Recognition of the Acetylase RimI by a Three-Helix Minibinder

The target is the bacterial ribosomal protein S18 acetylase RimI.

Target sequence: MIRDMLIDDYPQIIKLWRSISGFRIRSIDDSEEGIRRFLARNPGISKVVFVEGKIAGSVLCGHDGRTGTLYHVCIADDFRRRGLGEAMIEAVLESLKKEHIHTVNLIAFTENTGGNIFWQTIGWKKRDDVNYYEKVIDSMNTIEIC
Starting binder, 70 residues: GFNFTFESEEERERFERYSENALKAFEQIEDDDEIERLIHEFPDSDFMYNAQAVAIEEVREARGLSGGRR

Computed backbone of the complex, before any changes:
């Protein structure tokens, strides 16, 4: 079952994220309060996948009124190869369409070859014509690499 | 050789799209052993696995590696 992510899901979601090798957890943004703010600003778009009473997958998604962005897309290893990733992403796209958002993006690490193949297979376009720039505003938002 | 059956025209068209998209992605990966590793570790479904398998065979045939080193 795929449904809207709720803040009450946070205890299971943070465990899921930490179980993924190479996942990056930001201490402020990915705290319970950080996720609470994100979900309050972007209601009804982020999703969780439930299988047998457990959260088997999750995706954060928000938008600025023009473009949507995905974060922390994952399916737990034990629940892979059941089509849950594609179904979860489609549910997000339907929510974005209802909010009149017609474009969504994500940033994937180049070494995440499996993830990059997944996105391209389902028809997402890999952009080679832009640069991505990032500036840290608050150094207390540290990164835990799992 | 692959022989797949589809329950609908929409399913067949999606399969062909997935296989074509995967082909473009795999063509950018020069290391054949990396491609083989990826298809076994990351497909979200058997449907995706099969579409990617068709694409891998096309890449290997184009590179003269059909049958692989395995």
């Amino acid at each position: 079952m795929i449904r809207d992510m709720l803040i009450d899901d946070y205890p299971q979601i943070i465990k899921l994220w930490r179980s993924i090798s190479g996942f990056r957890i930001r201490s402020i943004d990915d705290s319970e309060e950080g996720i609470r703010r994100f979900l309050a600003r972007n209601p009804g778009i982020s999703k969780v996948v439930f299988v047998e009473g457990k959260i088997a997958g999750s995706v954060l998604c928000g938008h600025d009124g023009r473009t949507g962005t995905l974060y922390h897309v994952c399916i737990a290893d034990d629940f892979r190869r059941r089509g849950l990733g594609e179904a979860m992403i489609e549910a997000v796209l339907e929510s974005l369409k209802k909010e009149h958002i017609h474009t969504v993006n994500l940033i994937a690490f180049t070494e995440n070859t499996g993830g990059n193949i997944f996105w391209q297979t389902i028809g997402w376009k890999k952009r080679d014509d832009v640069n991505y720039y990032e500036k840290v505003i608050d150094s207390m938002n540290t990164i835990e690499i799992c | 050789g692959f022989n797949f059956t589809f329950e609908s025209e929409e399913e067949r068209e999606r399969f062909e799209r997935y296989s074509e998209n995967a082909l473009k992605a795999f063509e950018q990966i020069e290391d054949d052993d990396e491609i083989e590793r990826l298809i076994h570790e990351f497909p979200d479904s058997d449907f995706m696995y099969n579409a990617q398998a068709v694409a891998i065979e096309e890449v290997r045939e184009a590179r003269g590696l059909s049958g692989g080193r395995r």

Both the structures and the binding outcomes described here are computed from modelled complexes of target and binder, not measured.

1. The first trial joined three mutations, F26M/E41W/D44Y. In the binder's first helix, F26 lay against the target's I117. E41, in helix 2, only just reached R80. D44, in the loop between helices 2 and 3, paired through its backbone with R81, R82 and G83, while its side chain hydrogen-bonded to the backbone of L84, G85 and E86, despite the like charge of E86 nearby. The triple mutant was predicted to bind far more weakly, and the starting design remained the running best. Its modelled interface was too uncertain to read contacts from. Tyrosine cannot reproduce aspartate's compact, charged group, which may have contributed, but the three changes cannot be separated.

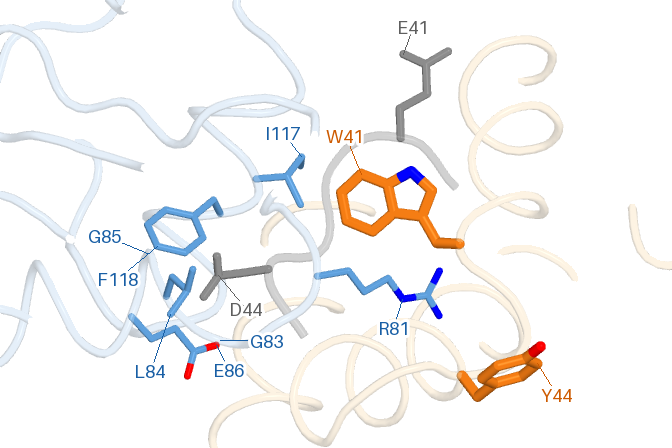
Close-up of D44Y and E41W laid onto the earlier design's pose, with the old side chains gray, the new ones orange and the target's residues, among them R81, G85, E86 and F118, blue. Here and below, any dashes link polar atoms that lie close in one sampled model; some don't hold up in repeat predictions, and the text doesn't count them.

2. F26L/Q52F changed two positions facing neighboring parts of the target. F26 lay against I117, and Q52, in helix 3, hydrogen-bonded to T121. Predicted affinity was essentially unchanged, and the mutations were not carried forward. L26 made only slight contact with I117, whereas F52 rested against both I117 and T121. The new aromatic contact may have offset the lost hydrogen bond and the thinner contact at position 26.

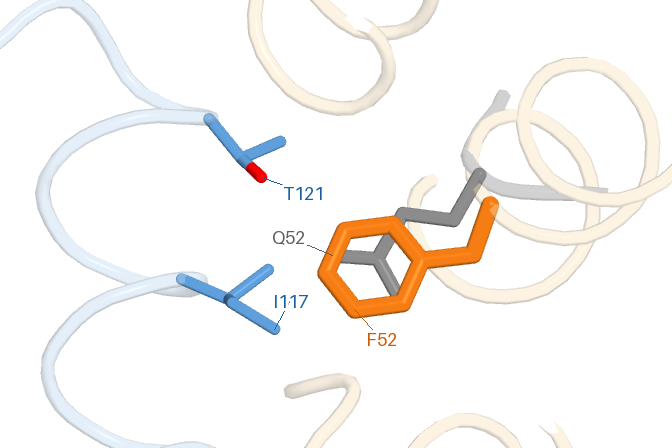
Close-up of Q52F with the target's I117 and T121.

3. F42L was tested alone. F42, in helix 2, sat against the target's G114. The mutant underperformed the running best in silico and was set aside. L42 kept no lasting contact with the target, though P43 now lay against R81 and Q52 against I117. Those gains evidently did not compensate, but the contacts alone do not show why.

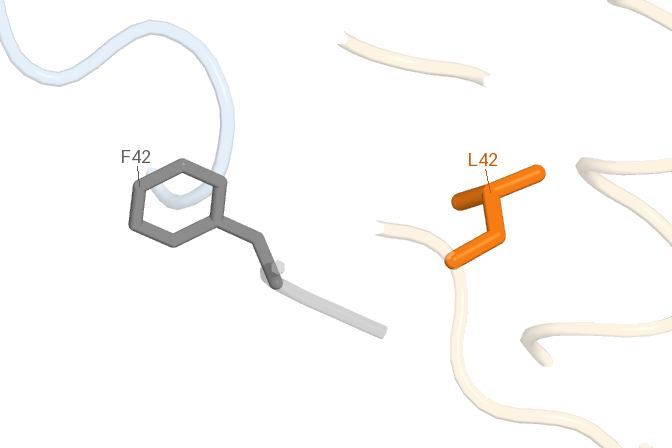
Close-up of F42L, with the old binder laid onto the new pose and no target residue close enough to be drawn.

4. N21L/I29G altered helix 1 and the loop after it. The side chain of N21 hydrogen-bonded to the backbone of the target's T121 and lay against that residue; I29 made slight contact with T113 and I117. Together the mutations were predicted to be severely damaging, so the running best stood. No dependable contacts could be read from the model. Leucine cannot form asparagine's side-chain hydrogen bond, a plausible part of the loss, although I29G may also have mattered.

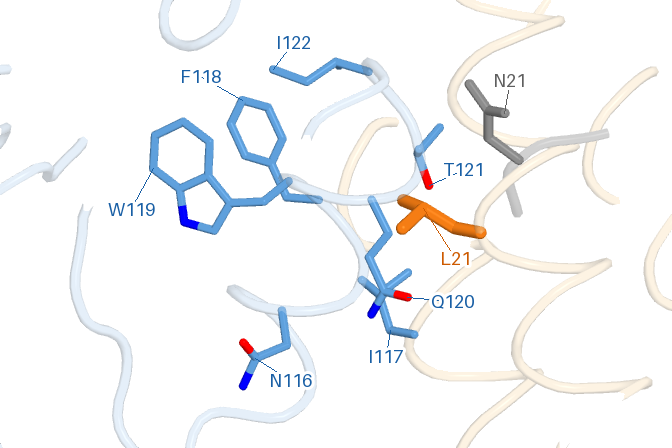
Close-up of N21L laid onto the earlier design's pose, with target residues including F118, Q120, T121 and I122.

5. Y49F removed a single hydroxyl group from helix 3, where Y49 rested against the target's R81. The mutation was predicted to be tolerated, with affinity about level, and the running best kept its tyrosine. F49 still lay against R81. The aromatic ring probably supplies most of what this position offers, and the hydroxyl little.

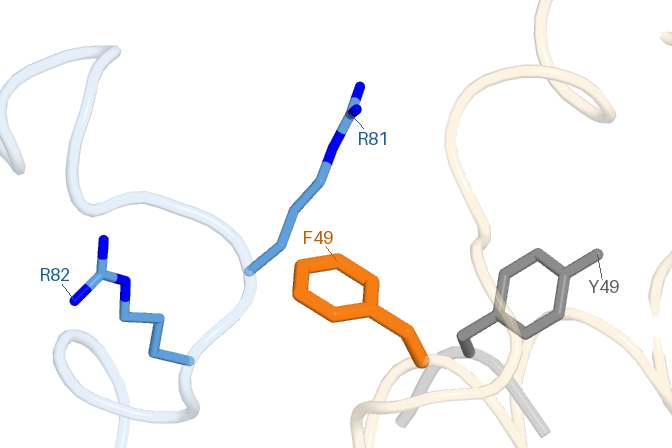
Close-up of Y49F with the target's R81 and R82.

6. Y49L went further at the same position, replacing the ring that covered R81 with a branched aliphatic side chain. This variant was predicted to bind more weakly, and it was not adopted. Its contacts could not be assigned with confidence. Since phenylalanine was tolerated here, the likely loss is the aromatic surface, which can interact favorably with arginine's positive charge.

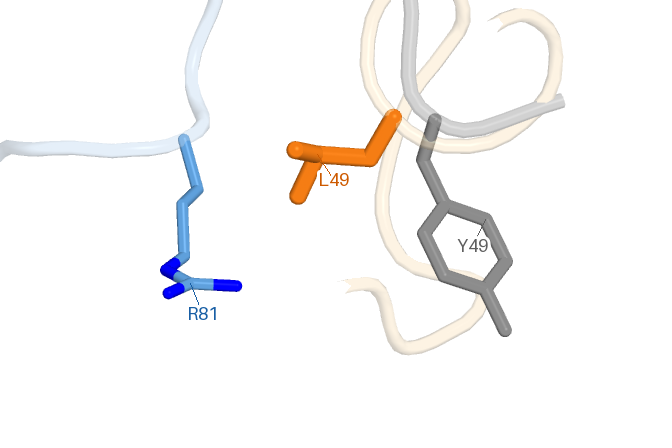
Close-up of Y49L with the target's R81.

7. P43G/M48A trimmed two side chains. P43, in the loop after helix 2, just touched R81, while M48, in helix 3, lay against the target's E86, F118 and T121. Predicted affinity was lower, and the running best was unchanged. G43 had no lasting contact, and A48 met R82 instead of its former partners. E41 gained a salt bridge with R80, evidently not enough to compensate. Losing methionine's long hydrophobic side chain is a likely cause, though P43G may share it.

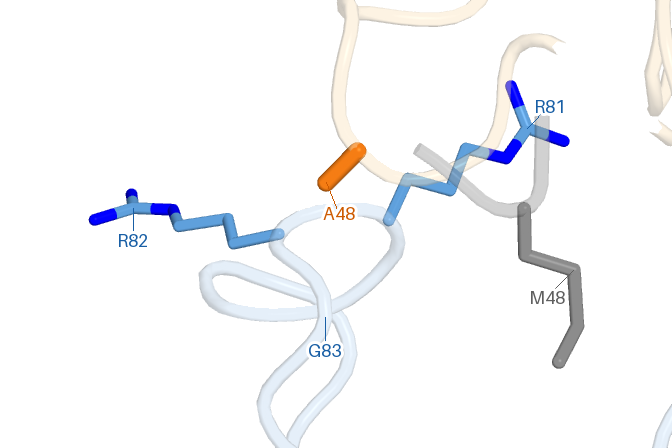
Close-up of M48A, with the old binder laid onto the new pose and the target's R81, R82 and G83 drawn.

8. E20A/F42A/G68R combined one mutation at the interface with two away from it. F42 lay against G114; E20, in helix 1, and G68, near the end of the chain, had no lasting target contact. The triple mutant outperformed the running best in silico and replaced it. A42 only grazed R80, P43 now rested against R81, and positions 20 and 68 remained out of contact. The contacts do not explain the gain or divide it among the mutations, but F42's contact with G114 was evidently dispensable in this combination.

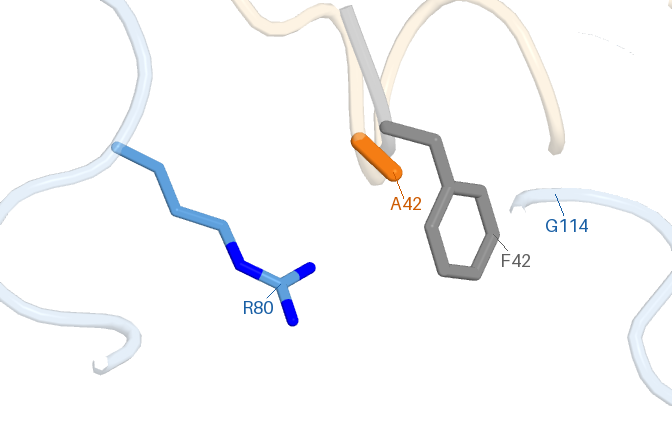
Close-up of F42A with the target's R80 and G114.

9. Y18T/Q28A, made in the new running best, shortened two polar side chains of helix 1. Y18 hydrogen-bonded to the target's E86 and lay against E86, T121 and I122; Q28 hydrogen-bonded to K126. The pair was predicted to bind more weakly and was dropped. T18 merely brushed T121, and A28 had no lasting contact. Threonine is probably too small to replace tyrosine's broad contact, and alanine cannot make glutamine's side-chain hydrogen bond.

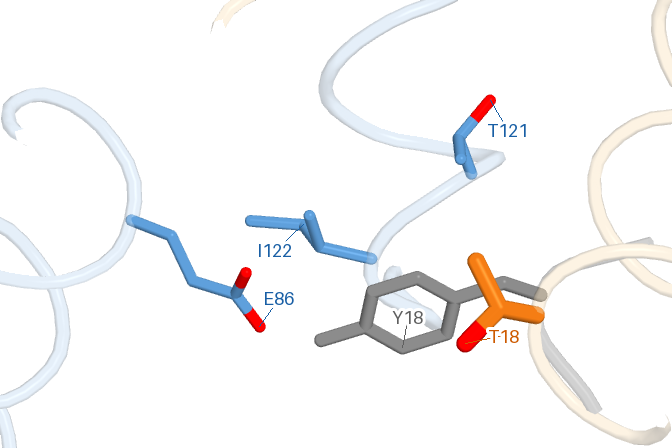
Close-up of Y18T with the target's E86, T121 and I122.

10. D44E/D46Y changed two acidic residues. D44 retained its backbone pairing with R81, R82 and G83 and its side-chain hydrogen bonds to the backbone of G85 and E86. D46, at helix 3, formed a salt bridge with R81. Predicted affinity fell sharply, leaving the running best in place. E44 preserved much of the network but lost the backbone pairing with R81; Y46 scarcely met R81, and Y49 lost its contact there. Removing the negative charge opposite R81 is a likely contributor, though D44E cannot be excluded.

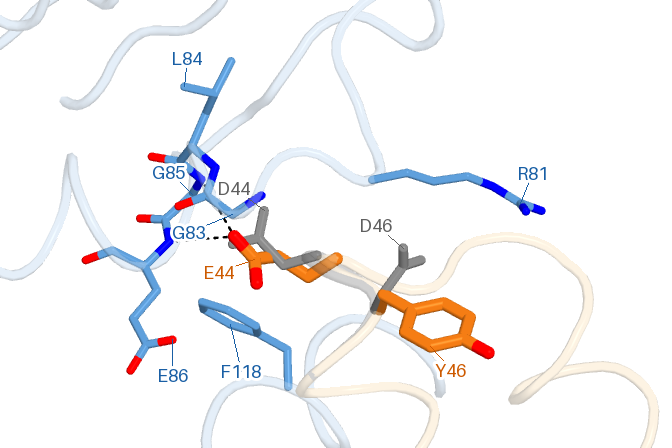
Close-up of D44E and D46Y with target residues including R81, G83, G85 and E86.

11. A42G/D44L paired a small change in helix 2 with a large change of polarity in the loop. A42 just touched R80, and D44 held the network described above. The double mutant was predicted to bind far more weakly and was rejected. Its contacts could not be resolved. Leucine's side chain cannot form hydrogen bonds to the target's exposed backbone, which probably contributed, although A42G came with it.

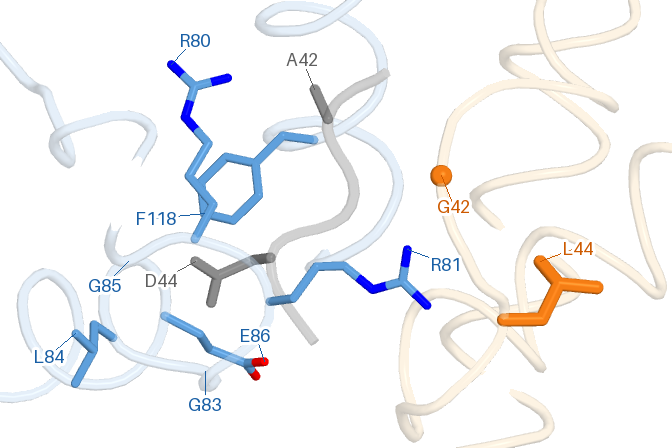
Close-up of D44L and A42G laid onto the earlier design's pose, with target residues including R80, R81, G85 and E86.

12. R14M/S45L/M48H touched three parts of the interface. R14, in helix 1, formed a salt bridge with the target's E86; S45, in the loop, lightly met R81, R82 and G83; M48 lay against F118 and T121. The combination was predicted to be highly damaging, and the running best persisted. The model gave no reliable contacts. Methionine cannot neutralize E86 as arginine can, but the contributions of the three mutations remain unseparated.

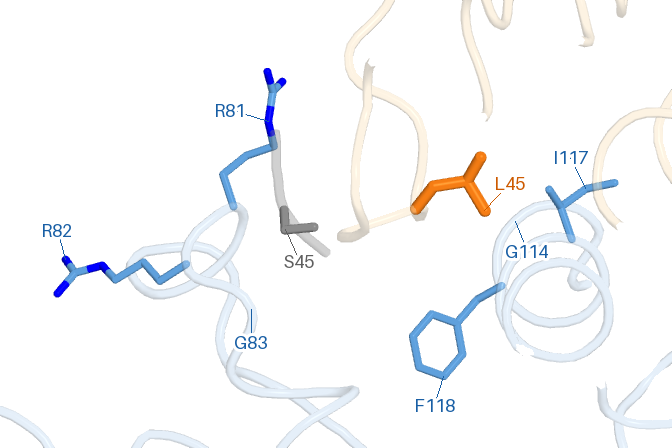
Close-up of S45L laid onto the earlier design's pose, with target residues including R81, R82, G83 and F118.

13. P43A/A53L changed the loop and helix 3. P43 rested against R81, whereas A53 had no lasting target contact. The double mutant was predicted to bind more tightly and became the running best. A43 only skimmed R81, and L53 stayed out of contact. Nearby, A42 now met G114 and I117, and D44's side chain gained a hydrogen bond to the backbone of L84 while its backbone lost the one with R81. The closer contact at A42 may have helped, but neither mutation can be given the credit alone.

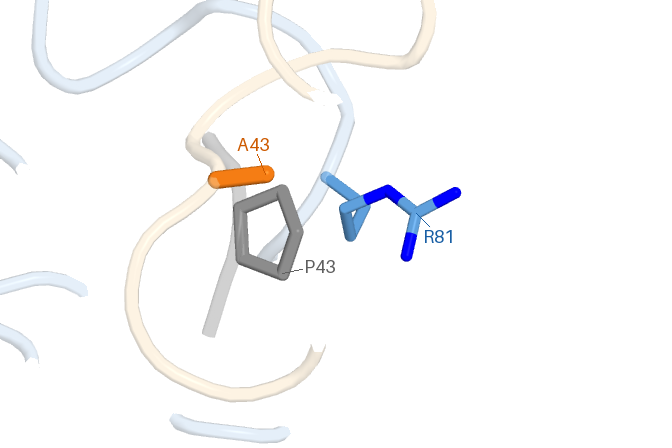
Close-up of P43A with the target's R81.

14. H40E placed a negative charge in helix 2, where H40 had no lasting target contact. Predicted affinity was nearly the same, and H40 was retained. E40 did form a salt bridge with R81. Because D46 already paired with that arginine, a second acidic partner may have added little.

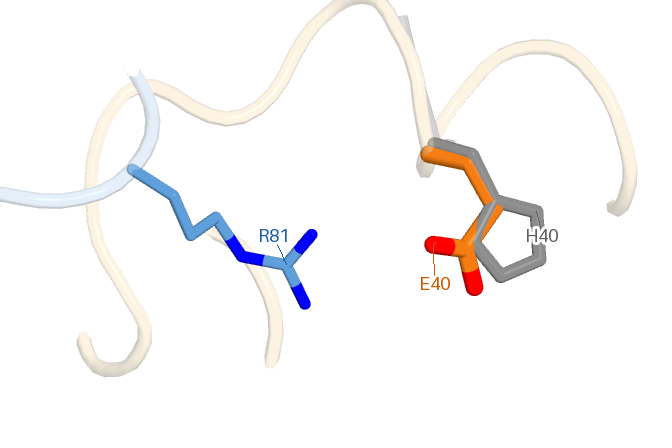
Close-up of H40E with the target's R81.

15. Y18L/F26N altered two contact residues of helix 1. Y18 hydrogen-bonded to E86 and lay against E86, T121 and I122, and F26 covered I117. The double mutant was predicted to bind far more weakly, so neither mutation was kept. L18 reached only T121, N26 grazed I117, and Q28 lost its hydrogen bond to K126; A42 gained contact with F118. Leucine cannot replace tyrosine's hydrogen bond, and polar asparagine suits I117 poorly, so both changes may have contributed.

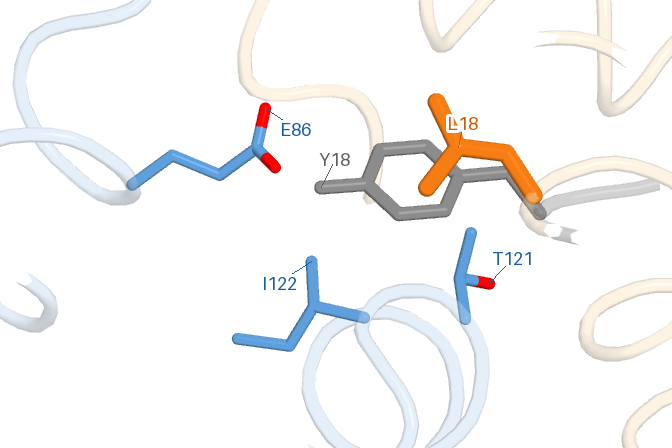
Close-up of Y18L with the target's E86, T121 and I122.

16. F26Y/A43V/S45A combined three modest changes in size or polarity. F26 lay against I117, A43 skimmed R81, and S45 lightly touched R81, G83 and E86. Together they underperformed the running best in silico by a wide margin and were discarded. No trustworthy contacts emerged, so the cause cannot be assigned to any one position.

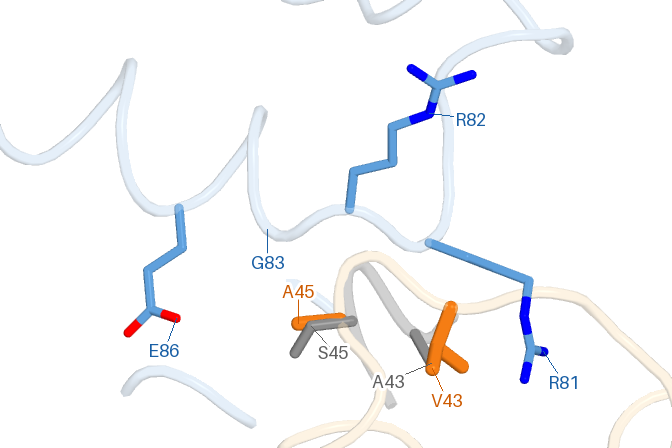
Close-up of S45A and A43V with the target's R81, R82, G83 and E86.

17. A22Y/L38E introduced bulk in helix 1 and charge in helix 2. A22 slightly touched T121, and L38 lay against the target's T113. A large loss of affinity was predicted, and the running best was retained. Y22 met I117, and E38 still rested against T113. Contact was therefore not lacking; a charge replacing a hydrophobic side chain may have been costly, but the added bulk of Y22 could also be responsible.

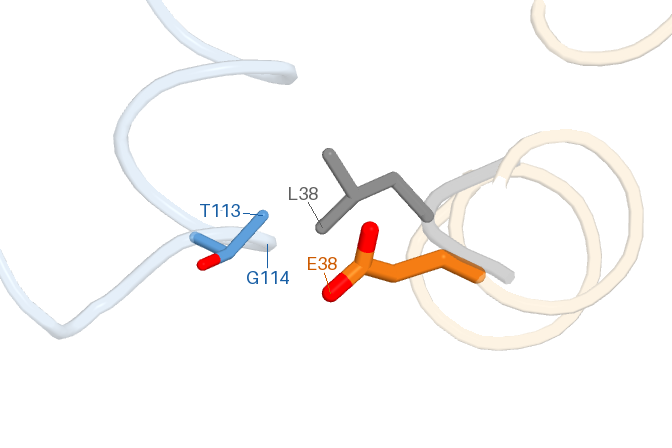
Close-up of L38E with the target's T113 and G114.

18. L38I exchanged one aliphatic side chain for another of equal size at the position facing T113. The mutation was predicted to be advantageous, and it entered the running best. I38 kept the contact with T113. The backbones of H40 and D44 each gained hydrogen bonding with R81, while A42 lost G114 and I117 and D44's side chain lost its bond to L84's backbone. Isoleucine's different branching may suit this site better, with the backbone contacts at R81 a possible part of the benefit.

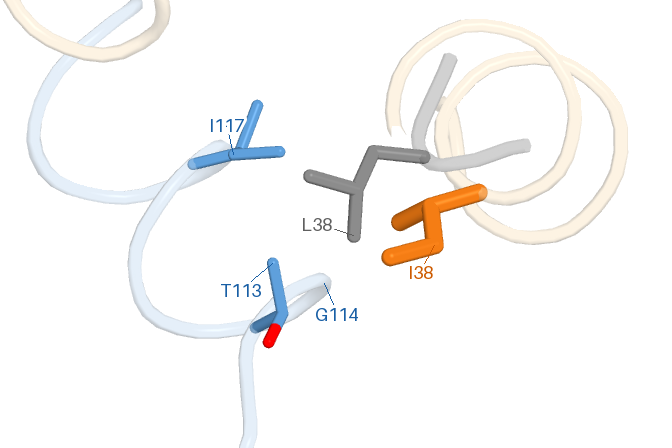
Close-up of L38I with the target's T113, G114 and I117.

The overall best design is therefore the product of trial 18, carrying E20A/L38I/F42A/P43A/A53L/G68R and predicted to bind far more tightly than the starting design.

Final binder: GFNFTFESEEERERFERYSANALKAFEQIEDDDEIERIIHEAADSDFMYNAQLVAIEEVREARGLSGRRR

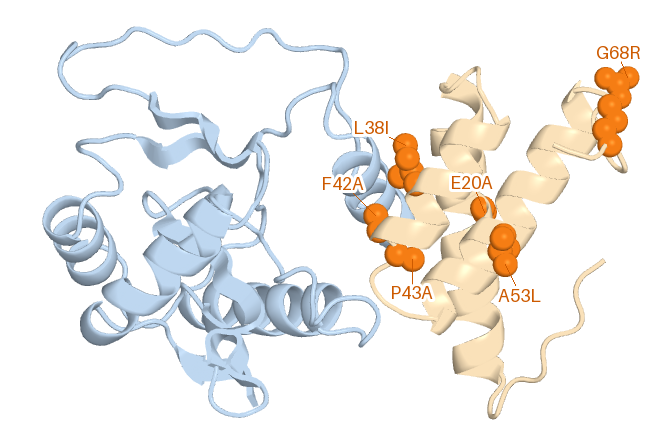
The whole final complex, with the target pale blue, the binder pale orange and the side chains that differ from the start shown as orange spheres.

What this target wants from a binder

The predictions favor a binder that answers the target's charges and exposed backbone while covering its small hydrophobic patches. Near R81, they favor an acid at position 46 and an aromatic residue at 49; phenylalanine served there about as well as tyrosine, but leucine did not. Aspartate at 44 is best kept: every replacement tried accompanied a large predicted loss, though always alongside other mutations.

Opposite E86, arginine at 14 and tyrosine at 18 offer charge pairing and hydrogen bonding. Around T121, asparagine at 21 and methionine at 48 appear worth keeping, while position 52 seems more flexible. At I117, phenylalanine at 26 is the safest choice; leucine was tolerated alongside Q52F. Evidence at 14, 18, 21, 26 and 48 comes only from combined mutations.

Position 38 favors an uncharged aliphatic residue, with isoleucine predicted to be better than leucine. Alanine at 42 and 43 appeared in improved combinations, so large side chains are not required there. The changes to avoid are those that remove the acids near R81, replace Y18 with a smaller residue, or put a charge at 38, with the last still uncertain because A22Y accompanied it.